Mutating an antibody Fv against a MarR family regulator

This mostly helical site, on a MarR family DNA-binding transcriptional regulator from Alphaproteobacteria, mixes acidic and basic side chains with small nonpolar patches. A binder must cover those patches without stranding a charge away from water.

Target: MKTGLRRRQKGERATSMMDNALRDSPPPDATGFDPHDWPFFWMTQAVGRYLQRLETALKRVELDVSRWRVLMCLKDGQATSVSEIAELAIVKLPTMTKIVQRMQADGLVTCEARASDGRVTEVSLTERGLAARQEAWTIANKLYVQAFRTIAADDKQRLNRLMESIFNNLSEW

Starting Fv: VH: QVQLKQSGPGLVQPSQSLSITCTVSGFSLADSSIHWVRQSPGKGLEWLGVIWFDGDTDYNTPFTSRLSINKDNSKSQVFFKMNSLQSNDTAIYYCARYAGRFGRPLKYWGQGTLVTVSA VL: DILLTQSPVILSVSPGERVSFSCRASQSIIILLHWYQQRTNGSPRLLIKYAKELADGIPSRFSGSGSGTDFTLSINSVESEDIADYYCQQSNNIGLTFGAGTKLELK

In silico complex, binder last:
Amino acid sequence: MKTGLRRRQKGERATSMMDNALRDSPPPDATGFDPHDWPFFWMTQAVGRYLQRLETALKRVELDVSRWRVLMCLKDGQATSVSEIAELAIVKLPTMTKIVQRMQADGLVTCEARASDGRVTEVSLTERGLAARQEAWTIANKLYVQAFRTIAADDKQRLNRLMESIFNNLSEW
Amino acid sequence: QVQLKQSGPGLVQPSQSLSITCTVSGFSLADSSIHWVRQSPGKGLEWLGVIWFDGDTDYNTPFTSRLSINKDNSKSQVFFKMNSLQSNDTAIYYCARYAGRFGRPLKYWGQGTLVTVSA
Amino acid sequence: DILLTQSPVILSVSPGERVSFSCRASQSIIILLHWYQQRTNGSPRLLIKYAKELADGIPSRFSGSGSGTDFTLSINSVESEDIADYYCQQSNNIGLTFGAGTKLELK
């Protein structure tokens, strides 16, 4: 790793040289940079528009993106810890605790201390929570169909793999 | 004091358009969604569509080509228009509003508008 | 489309009797089922929301039960003002659907 200086190893094979030849390099300076050539520009723009549309649409069923993420992380008949939900939703634990408390007050979830470790708070869906998840899913699915209407299944699978790879590459930052 | 009051014609000629106005009070139309339901002897209660608080619409599939729902938030009015009426469109037409938080049931109903499509 | 089948078509009872109305969904709708009363020349009146919750201002003689596909509305002691048509309605999808109704009449 260190001797590869993150991208190279001592001695080269034809495969390694081919991999290097296929990689894009950042431009040498900011002159001539075009945001439309930067993949993070489109990732940010697409996600931003998606979340804006989803937030507005979820208000139709009196939900928001935060509650929707919790509902989608929970499984029928299973308890999930607040810390696990926070990790899946990429939300800090104190923020997730507040979200879950509001959802319990609304009757969507129940919270109980884990029998084996009372410091762990476990979250389960109520019948009203299951109903709210169904309402949210019909809204989210409509938006998903719109967003991907021209995109083939293979391209969606490739998108998932590319995004996961980028996510994993950044874990060592 | 949530109220929905309906106006519009009672008798319509075949192939003509139906227009009904639902005037609301006791709530903001900019924050509420309004559903339309009709009731006929042949099909009972039938959902026609919704205008969401943000102005977007969803229509029941059989009506997508001839139904248009619009609103004017400043006048607290929702406008229902259906084209190309036939005799089987004779029904009582209602506007209705959700009950509130997680309130998919329709709690607040207009008085209904009887629409008769003459032969 | 989610079909709601109400039975029976007509209920004839004496005052003070307990009655039950049945609504069956063609697929699971969890608890996304609501009950309405409609008197002659009136608009529908919400009775029960989410299968079991009594709506505001509705007398406690009304109750609802069920989940999934089978739902029941009950009146534990029928009064003359309860003469009406009763409808179930699902909200599992954006497109709402209603049952055909059950008529309650007094003997």
């Amino acid at each position: 790793m260190k001797t590869g200086l993150r991208r190279r190893q001592k001695g080269e094979r034809a495969t390694s040289m081919m991999d290097n030849a296929l990689r894009d390099s950042p431009p040498p300076d900011a002159t001539g940079f075009d945001p439309h050539d930067w993949p993070f520009f489109w990732m940010t723009q697409a996600v931003g528009r998606y979340l804006q549309r989803l937030e507005t649409a979820l208000k139709r069923v009196e939900l928001d993106v935060s509650r929707w993420r919790v509902l989608m992380c929970l499984k029928d008949g299973q308890a999930t810890s607040v810390s696990e939900i926070a990790e899946l939703a990429i939300v800090k634990l104190p923020t997730m605790t507040k979200i879950v408390q509001r959802m319990q007050a609304d009757g969507l979830v129940t919270c109980e201390a884990r029998a084996s470790d009372g410091r762990v708070t476990e979250v389960s869906l109520t019948e009203r929570g299951l109903a709210a998840r169904q309402e949210a899913w019909t809204i989210a699915n409509k938006l998903y169909v719109q967003a991907f209407r021209t995109i083939a299944a293979d391209d969606k699978q490739r998108l998932n793999r590319l995004m996961e790879s980028i996510f994993n590459n950044l874990s060592e930052w | 004091q949530v109220q929905l009051k309906q106006s519009g014609p009672g008798l319509v000629q075949p192939s003509q358009s139906l227009s009904i106005t639902c005037t609301v009070s006791g709530f903001s139309l900019a924050d509420s969604s309004i559903h339309w339901v009709r009731q006929s002897p042949g099909k009972g209660l039938e959902w026609l569509g919704v205008i969401w608080f943000d102005g977007d619409t969803d229509y029941n599939t059989p009506f997508t080509s001839r139904l248009s729902i619009n609103k004017d938030n400043s006048k607290s009015q929702v406008f229902f228009k259906m084209n190309s009426l036939q005799s089987n469109d004779t029904a009582i037409y209602y506007c209705a509003r959700y009950a509130g938080r997680f309130g998919r049931p329709l709690k607040y109903w207009g008085q209904g508008t009887l629409v008769t499509v003459s032969a | 489309d989610i079909l709601l089948t109400q039975s029976p078509v007509i209920l004839s009872v004496s005052p003070g009797e307990r009655v039950s109305f049945s609504c069956r969904a063609s697929q699971s709708i969890i608890i996304l089922l609501h009950w309405y009363q409609q008197r002659t020349n009136g608009s529908p009146r919400l009775l029960i929301k989410y299968a079991k919750e009594l709506a505001d201002g509705i007398p406690s003689r009304f109750s609802g039960s069920g989940s999934g596909t089978d739902f029941t509305l009950s009146i534990n002691s029928v009064e003359s003002e309860d003469i009406a048509d009763y409808y179930c309605q699902q909200s599992n999808n954006i497109g709402l659907t209603f049952g055909a109704g059950t008529k309650l009449e007094l003997k």

Numbering is sequential along each chain, and binder residues are marked heavy or light. All structures and binding effects here are model predictions rather than experimental findings. Each round mutates the running best, initially the starting Fv.

Q: Light I94, in CDR-L3, grazes target T138. Is predicted binding lower or higher after I94F?

A: Much lower. The model finds no reliable binding arrangement. The aromatic ring may be too bulky to sit beside this helix.

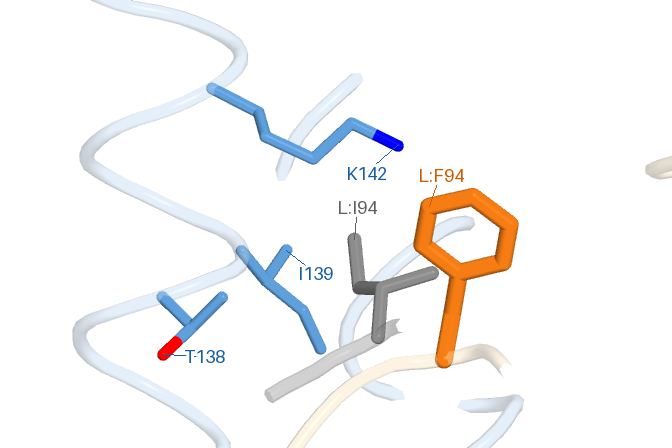
Light I94F near target T138, I139 and K142, with old side chains gray, new ones orange and target residues blue. Here and below, any dashes link polar atoms that lie close in one sampled model; only those that persist from model to model count as bonds in the text.

Q: Heavy D58, in CDR-H2, forms a salt bridge with target K142. Is D58Q predicted to be at least as good as the running best?

A: No, it falls far short, and its placement is uncertain. Glutamine is longer and neutral, so either size or lost charge could be responsible.

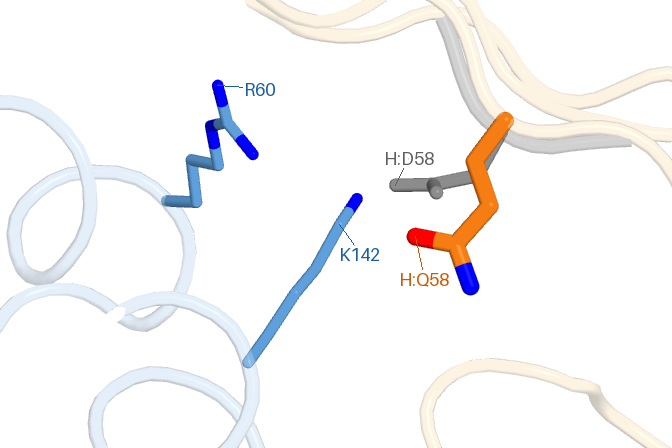
Heavy D58Q, overlaid on the earlier pose, with target R60 and K142.

Q: Heavy D58N replaces the same partner of target K142. In which direction, if any, does predicted binding move?

A: Sharply downward, again without a dependable pose. Asparagine is about the size of aspartate, so the two amides together suggest that the negative charge matters.

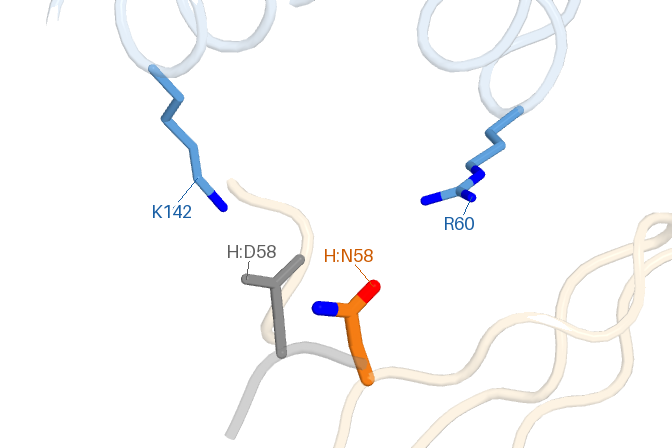
Heavy D58N with target R60 and K142.

Q: Heavy F53 lies against target K59 and R60. Heavy R101 contacts target E62 and pairs with D106, while light I31 rests on target E127, R128 and A131. Does combining heavy F53Y, heavy R101L and light I31F give a predicted gain of binding?

A: No, it gives a large loss and no trustworthy complex. Removing arginine from acidic neighbors could hurt, as could either larger side chain, but their effects cannot be separated.

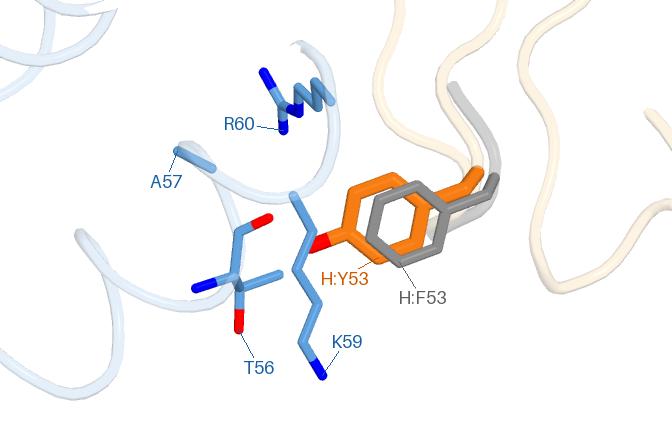
Heavy F53Y, overlaid on the earlier pose, with target T56, A57, K59 and R60.

Q: Heavy G100, in CDR-H3, just brushes target E62. If built, would G100L be expected to beat the running best?

A: Probably not; it falls far behind, with no settled pose. Leucine may crowd the loop or restrict a backbone shape that glycine allows.

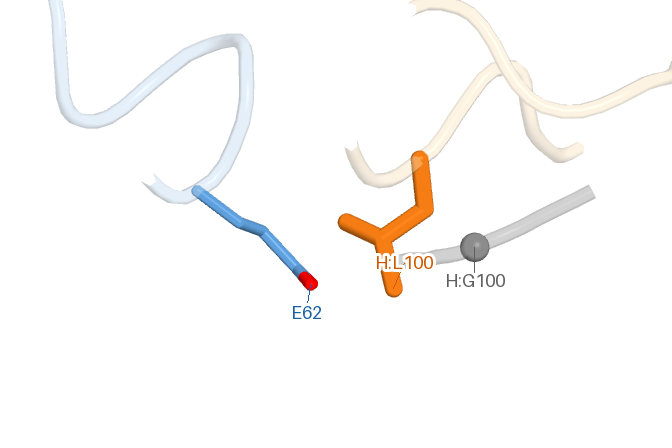
Heavy G100L beside target E62.

Q: Light Y50, in CDR-L2, leans on target R128. Is predicted binding lower or higher after Y50N?

A: Higher, and this becomes the running best. The asparagine makes no lasting target contact, but light I30 gains packing with target A131, and light I94 with T138. Heavy F102 leaves target L63 and D106, and heavy R101 loses its backbone hydrogen bond to E62. Removing the ring probably lets neighboring loops settle differently.

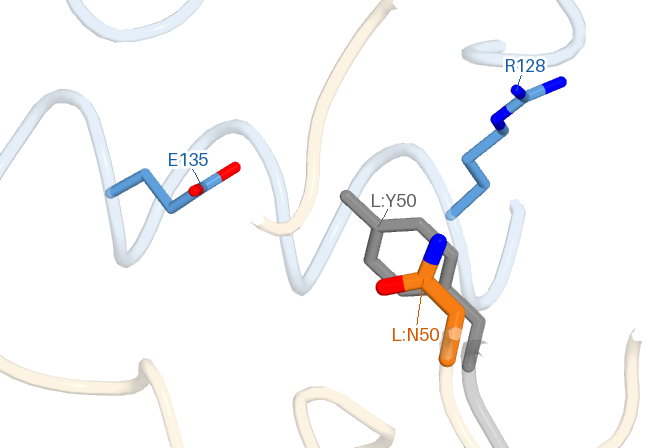
Light Y50N with target R128 and E135.

Q: Heavy F53 now covers target T56, K59 and R60. Heavy R101 pairs with target D106 but sits near the like-charged R128, and heavy R104 pairs with target E135. Is a variant with heavy F53P, R101F and R104K predicted to at least match the running best?

A: No, it misses by a wide margin and cannot be placed reliably. Proline may distort CDR-H2, phenylalanine cannot form a salt bridge, and lysine offers fewer hydrogen bonds than arginine. Any of these could contribute.

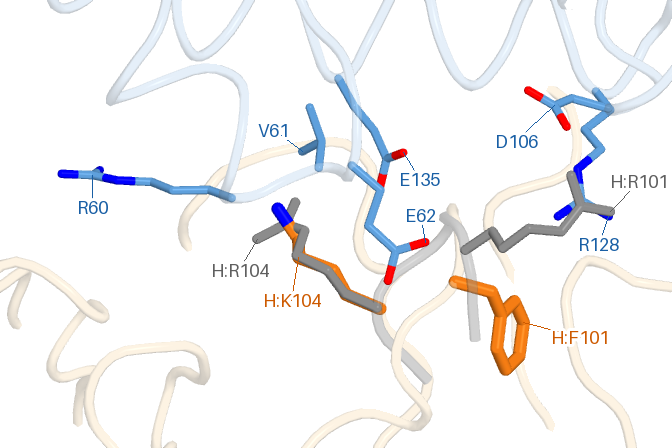
Heavy R101F and R104K with target R60, V61, E62, D106, R128 and E135.

Q: In CDR-L3, light N92 touches target Q134 and has a backbone hydrogen bond with T138. Light N93 skims both, and light L96 has no persistent target contact. Which way, if at all, do N92S, N93T and L96W together move predicted binding?

A: Upward, and all three are carried forward. The serine and threonine only graze target Q134 and T138, and the tryptophan makes no consistent contact. Elsewhere, heavy R101 gains a salt bridge with target E62, and light I31 gains packing with R128. The benefit may be indirect, and no single mutation can be credited.

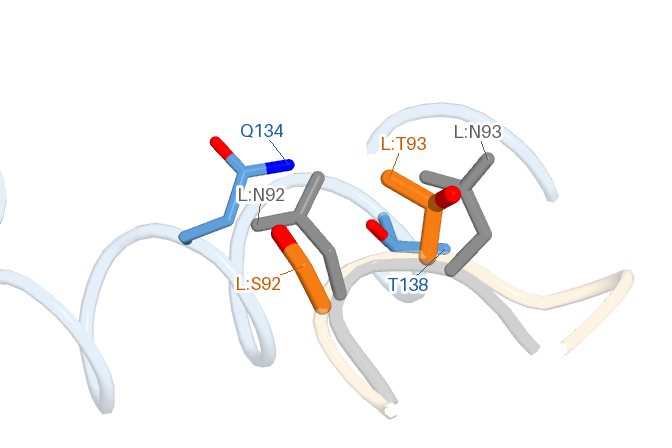
Light N92S and N93T with target Q134 and T138.

Q: Heavy F102, in CDR-H3, now sits against target R128 and A131. Should F102L be considered a predicted gain-of-binding variant?

A: Yes, and it becomes the running best. Leucine keeps those contacts and also reaches target A132. Heavy G103 gains a backbone hydrogen bond to target E135, while light I31 and L32 add packing with A131 and Q134, respectively. A smaller, branched side chain probably nestles better against the alanines, drawing its neighbors closer.

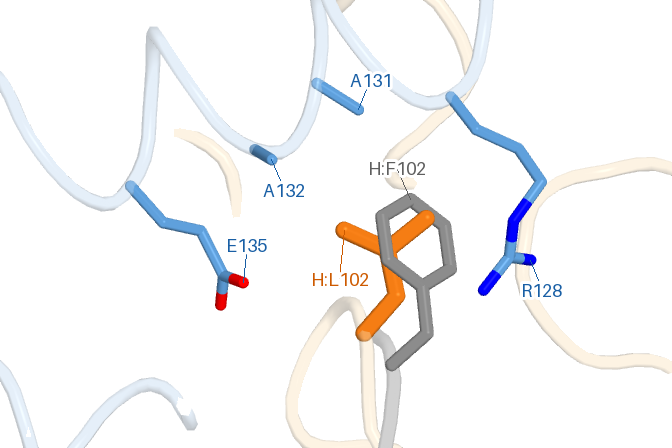
Heavy F102L with target R128, A131, A132 and E135.

Q: Light T93 makes glancing contact with target Q134 and T138. If built, would T93Y be expected to outperform the running best?

A: Probably not; it falls short. Tyrosine does rest on target Q134, but heavy D56 loses its packing with target R60 and its salt bridge with K142. Heavy Y98 also loses a hydrogen bond to the target R60 backbone. The ring may shift the Fv at the heavy chain's expense.

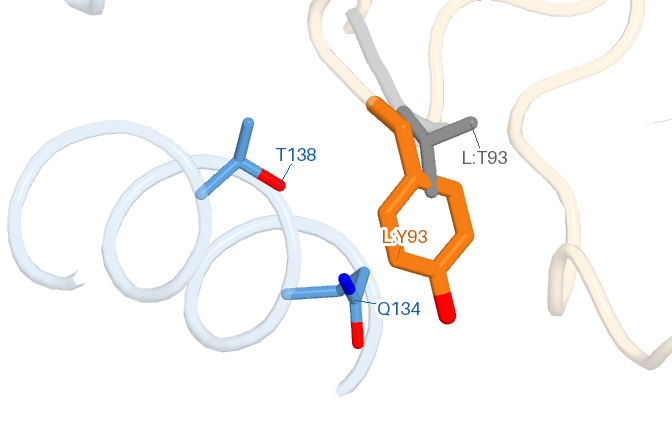
Light T93Y with target Q134 and T138.

Q: Light L32, in CDR-L1, covers target A131, Q134 and E135. Is predicted binding lower or higher after L32S?

A: Lower. Serine hydrogen-bonds to target E135, and light T93 gains contact with T138. However, heavy L102 leaves target A131, heavy D56 loses its salt bridge with K142, and heavy Y98 its bond to R60. The new polar contact apparently cannot replace leucine's nonpolar coverage.

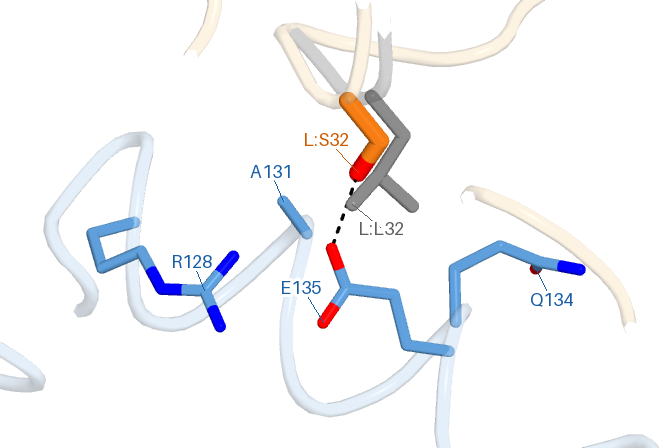
Light L32S with target R128, A131, Q134 and E135.

Q: Heavy G100 grazes target E62, heavy L102 lies on target R128, A131 and A132, and light I94 meets target T138. Is the combination of heavy G100L, heavy L102K and light I94T predicted to be at least as good as the running best?

A: No, it falls far short. Heavy L100 and K102 merely skim target E62, and light T94 only brushes target T138 and K142. The bond from heavy G103 to target E135 disappears. Lysine plausibly suits the alanine patch beside positive R128 poorly, but G100L was already unfavorable alone, so the cause remains unresolved.

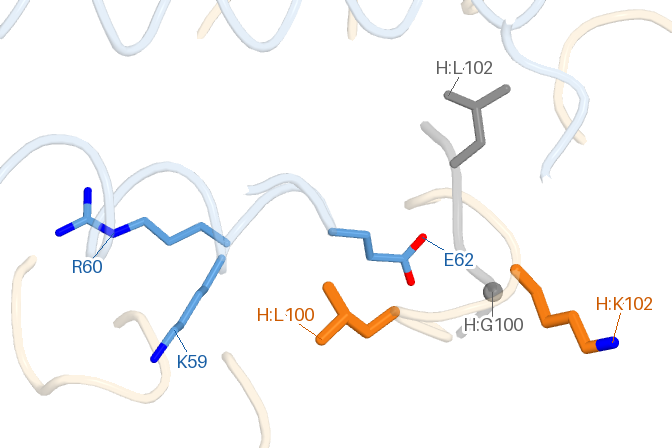
Heavy L102K and G100L with target K59, R60 and E62, the earlier binder overlaid on the new pose.

Q: Heavy D54 touches target T56 and pairs with R60. Heavy R104 contacts target V61, hydrogen-bonds to the R60 backbone, and pairs with E62 and E135. Light T93 skims target Q134 and T138. Which way, if at all, do heavy D54E, heavy R104L and light T93Y move predicted binding?

A: Steeply downward. The glutamate preserves aspartate's contacts and the tyrosine meets target T138, but the leucine retains only V61. Heavy D56 also loses its salt bridge with target K142. Losing arginine's polar network is a likely cause, though it is not isolated, and T93Y was unfavorable by itself.

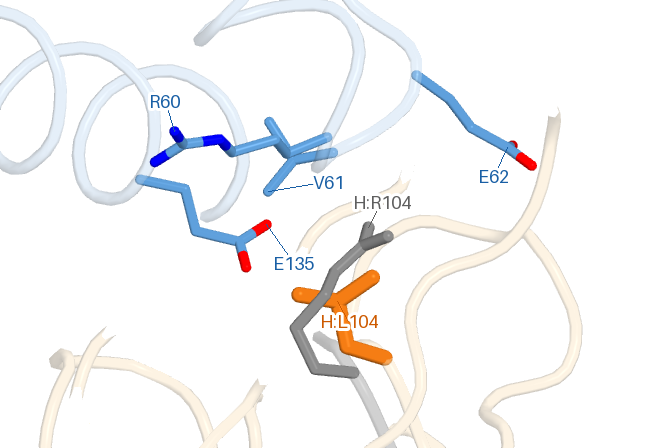
Heavy R104L with target R60, V61, E62 and E135.

Q: Light N50 has no lasting contact with the target. Should N50Y be considered a predicted gain-of-binding variant?

A: No, it loses a great deal. Tyrosine hydrogen-bonds to target E135, but heavy L102 moves from target R128 and A131 toward E62 and D106. Together with Y50N, this suggests that the ring competes with CDR-H3 for room along the helix.

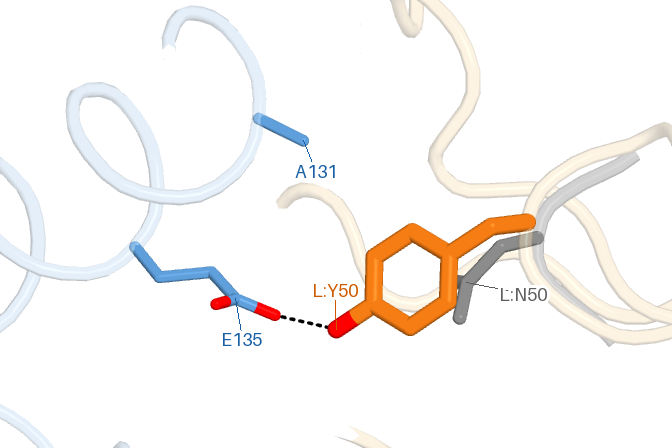
Light N50Y with target A131 and E135.

The best design overall carries heavy F102L and light Y50N, N92S, N93T and L96W. It is predicted to bind far better than the starting Fv, with a confidently modelled interface.

Final Fv: VH: QVQLKQSGPGLVQPSQSLSITCTVSGFSLADSSIHWVRQSPGKGLEWLGVIWFDGDTDYNTPFTSRLSINKDNSKSQVFFKMNSLQSNDTAIYYCARYAGRLGRPLKYWGQGTLVTVSA VL: DILLTQSPVILSVSPGERVSFSCRASQSIIILLHWYQQRTNGSPRLLIKNAKELADGIPSRFSGSGSGTDFTLSINSVESEDIADYYCQQSSTIGWTFGAGTKLELK

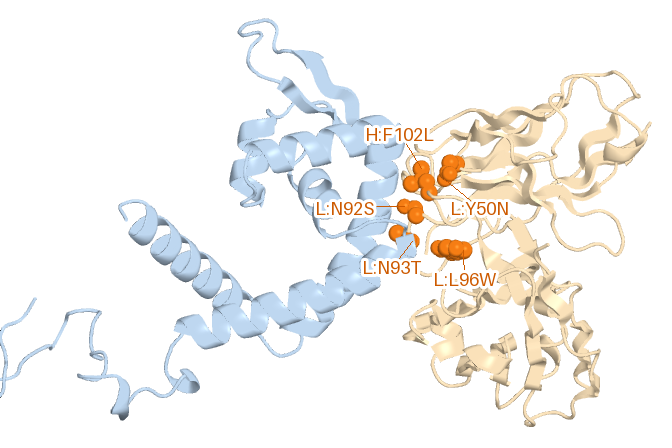
The final complex, with the target pale blue, the binder pale orange and side chains that differ from the start as orange spheres.

For this target, the predictions favor matched charges around a compact nonpolar patch. Acidic heavy D54, D56 and D58 meet target R60 and K142, while aromatic heavy W52 and F53 lie along R60. Basic heavy R101 and R104 serve target E62 and E135, and light K52 and E53 pair with target E127 and R128. Aliphatic heavy L102 and light I30, I31 and L32 cover the helix around target A131, with light I94 at T138. Among these, single mutations most directly support aspartate at heavy 58, leucine at heavy 102 and light 32, and isoleucine at light 94.

The predictions also favor glycine at heavy 100 and a small side chain at light 50. They argue against neutralizing heavy D58, placing aromatic rings at light 50, 93 or 94, and trading the packing of light L32 for a hydrogen bond.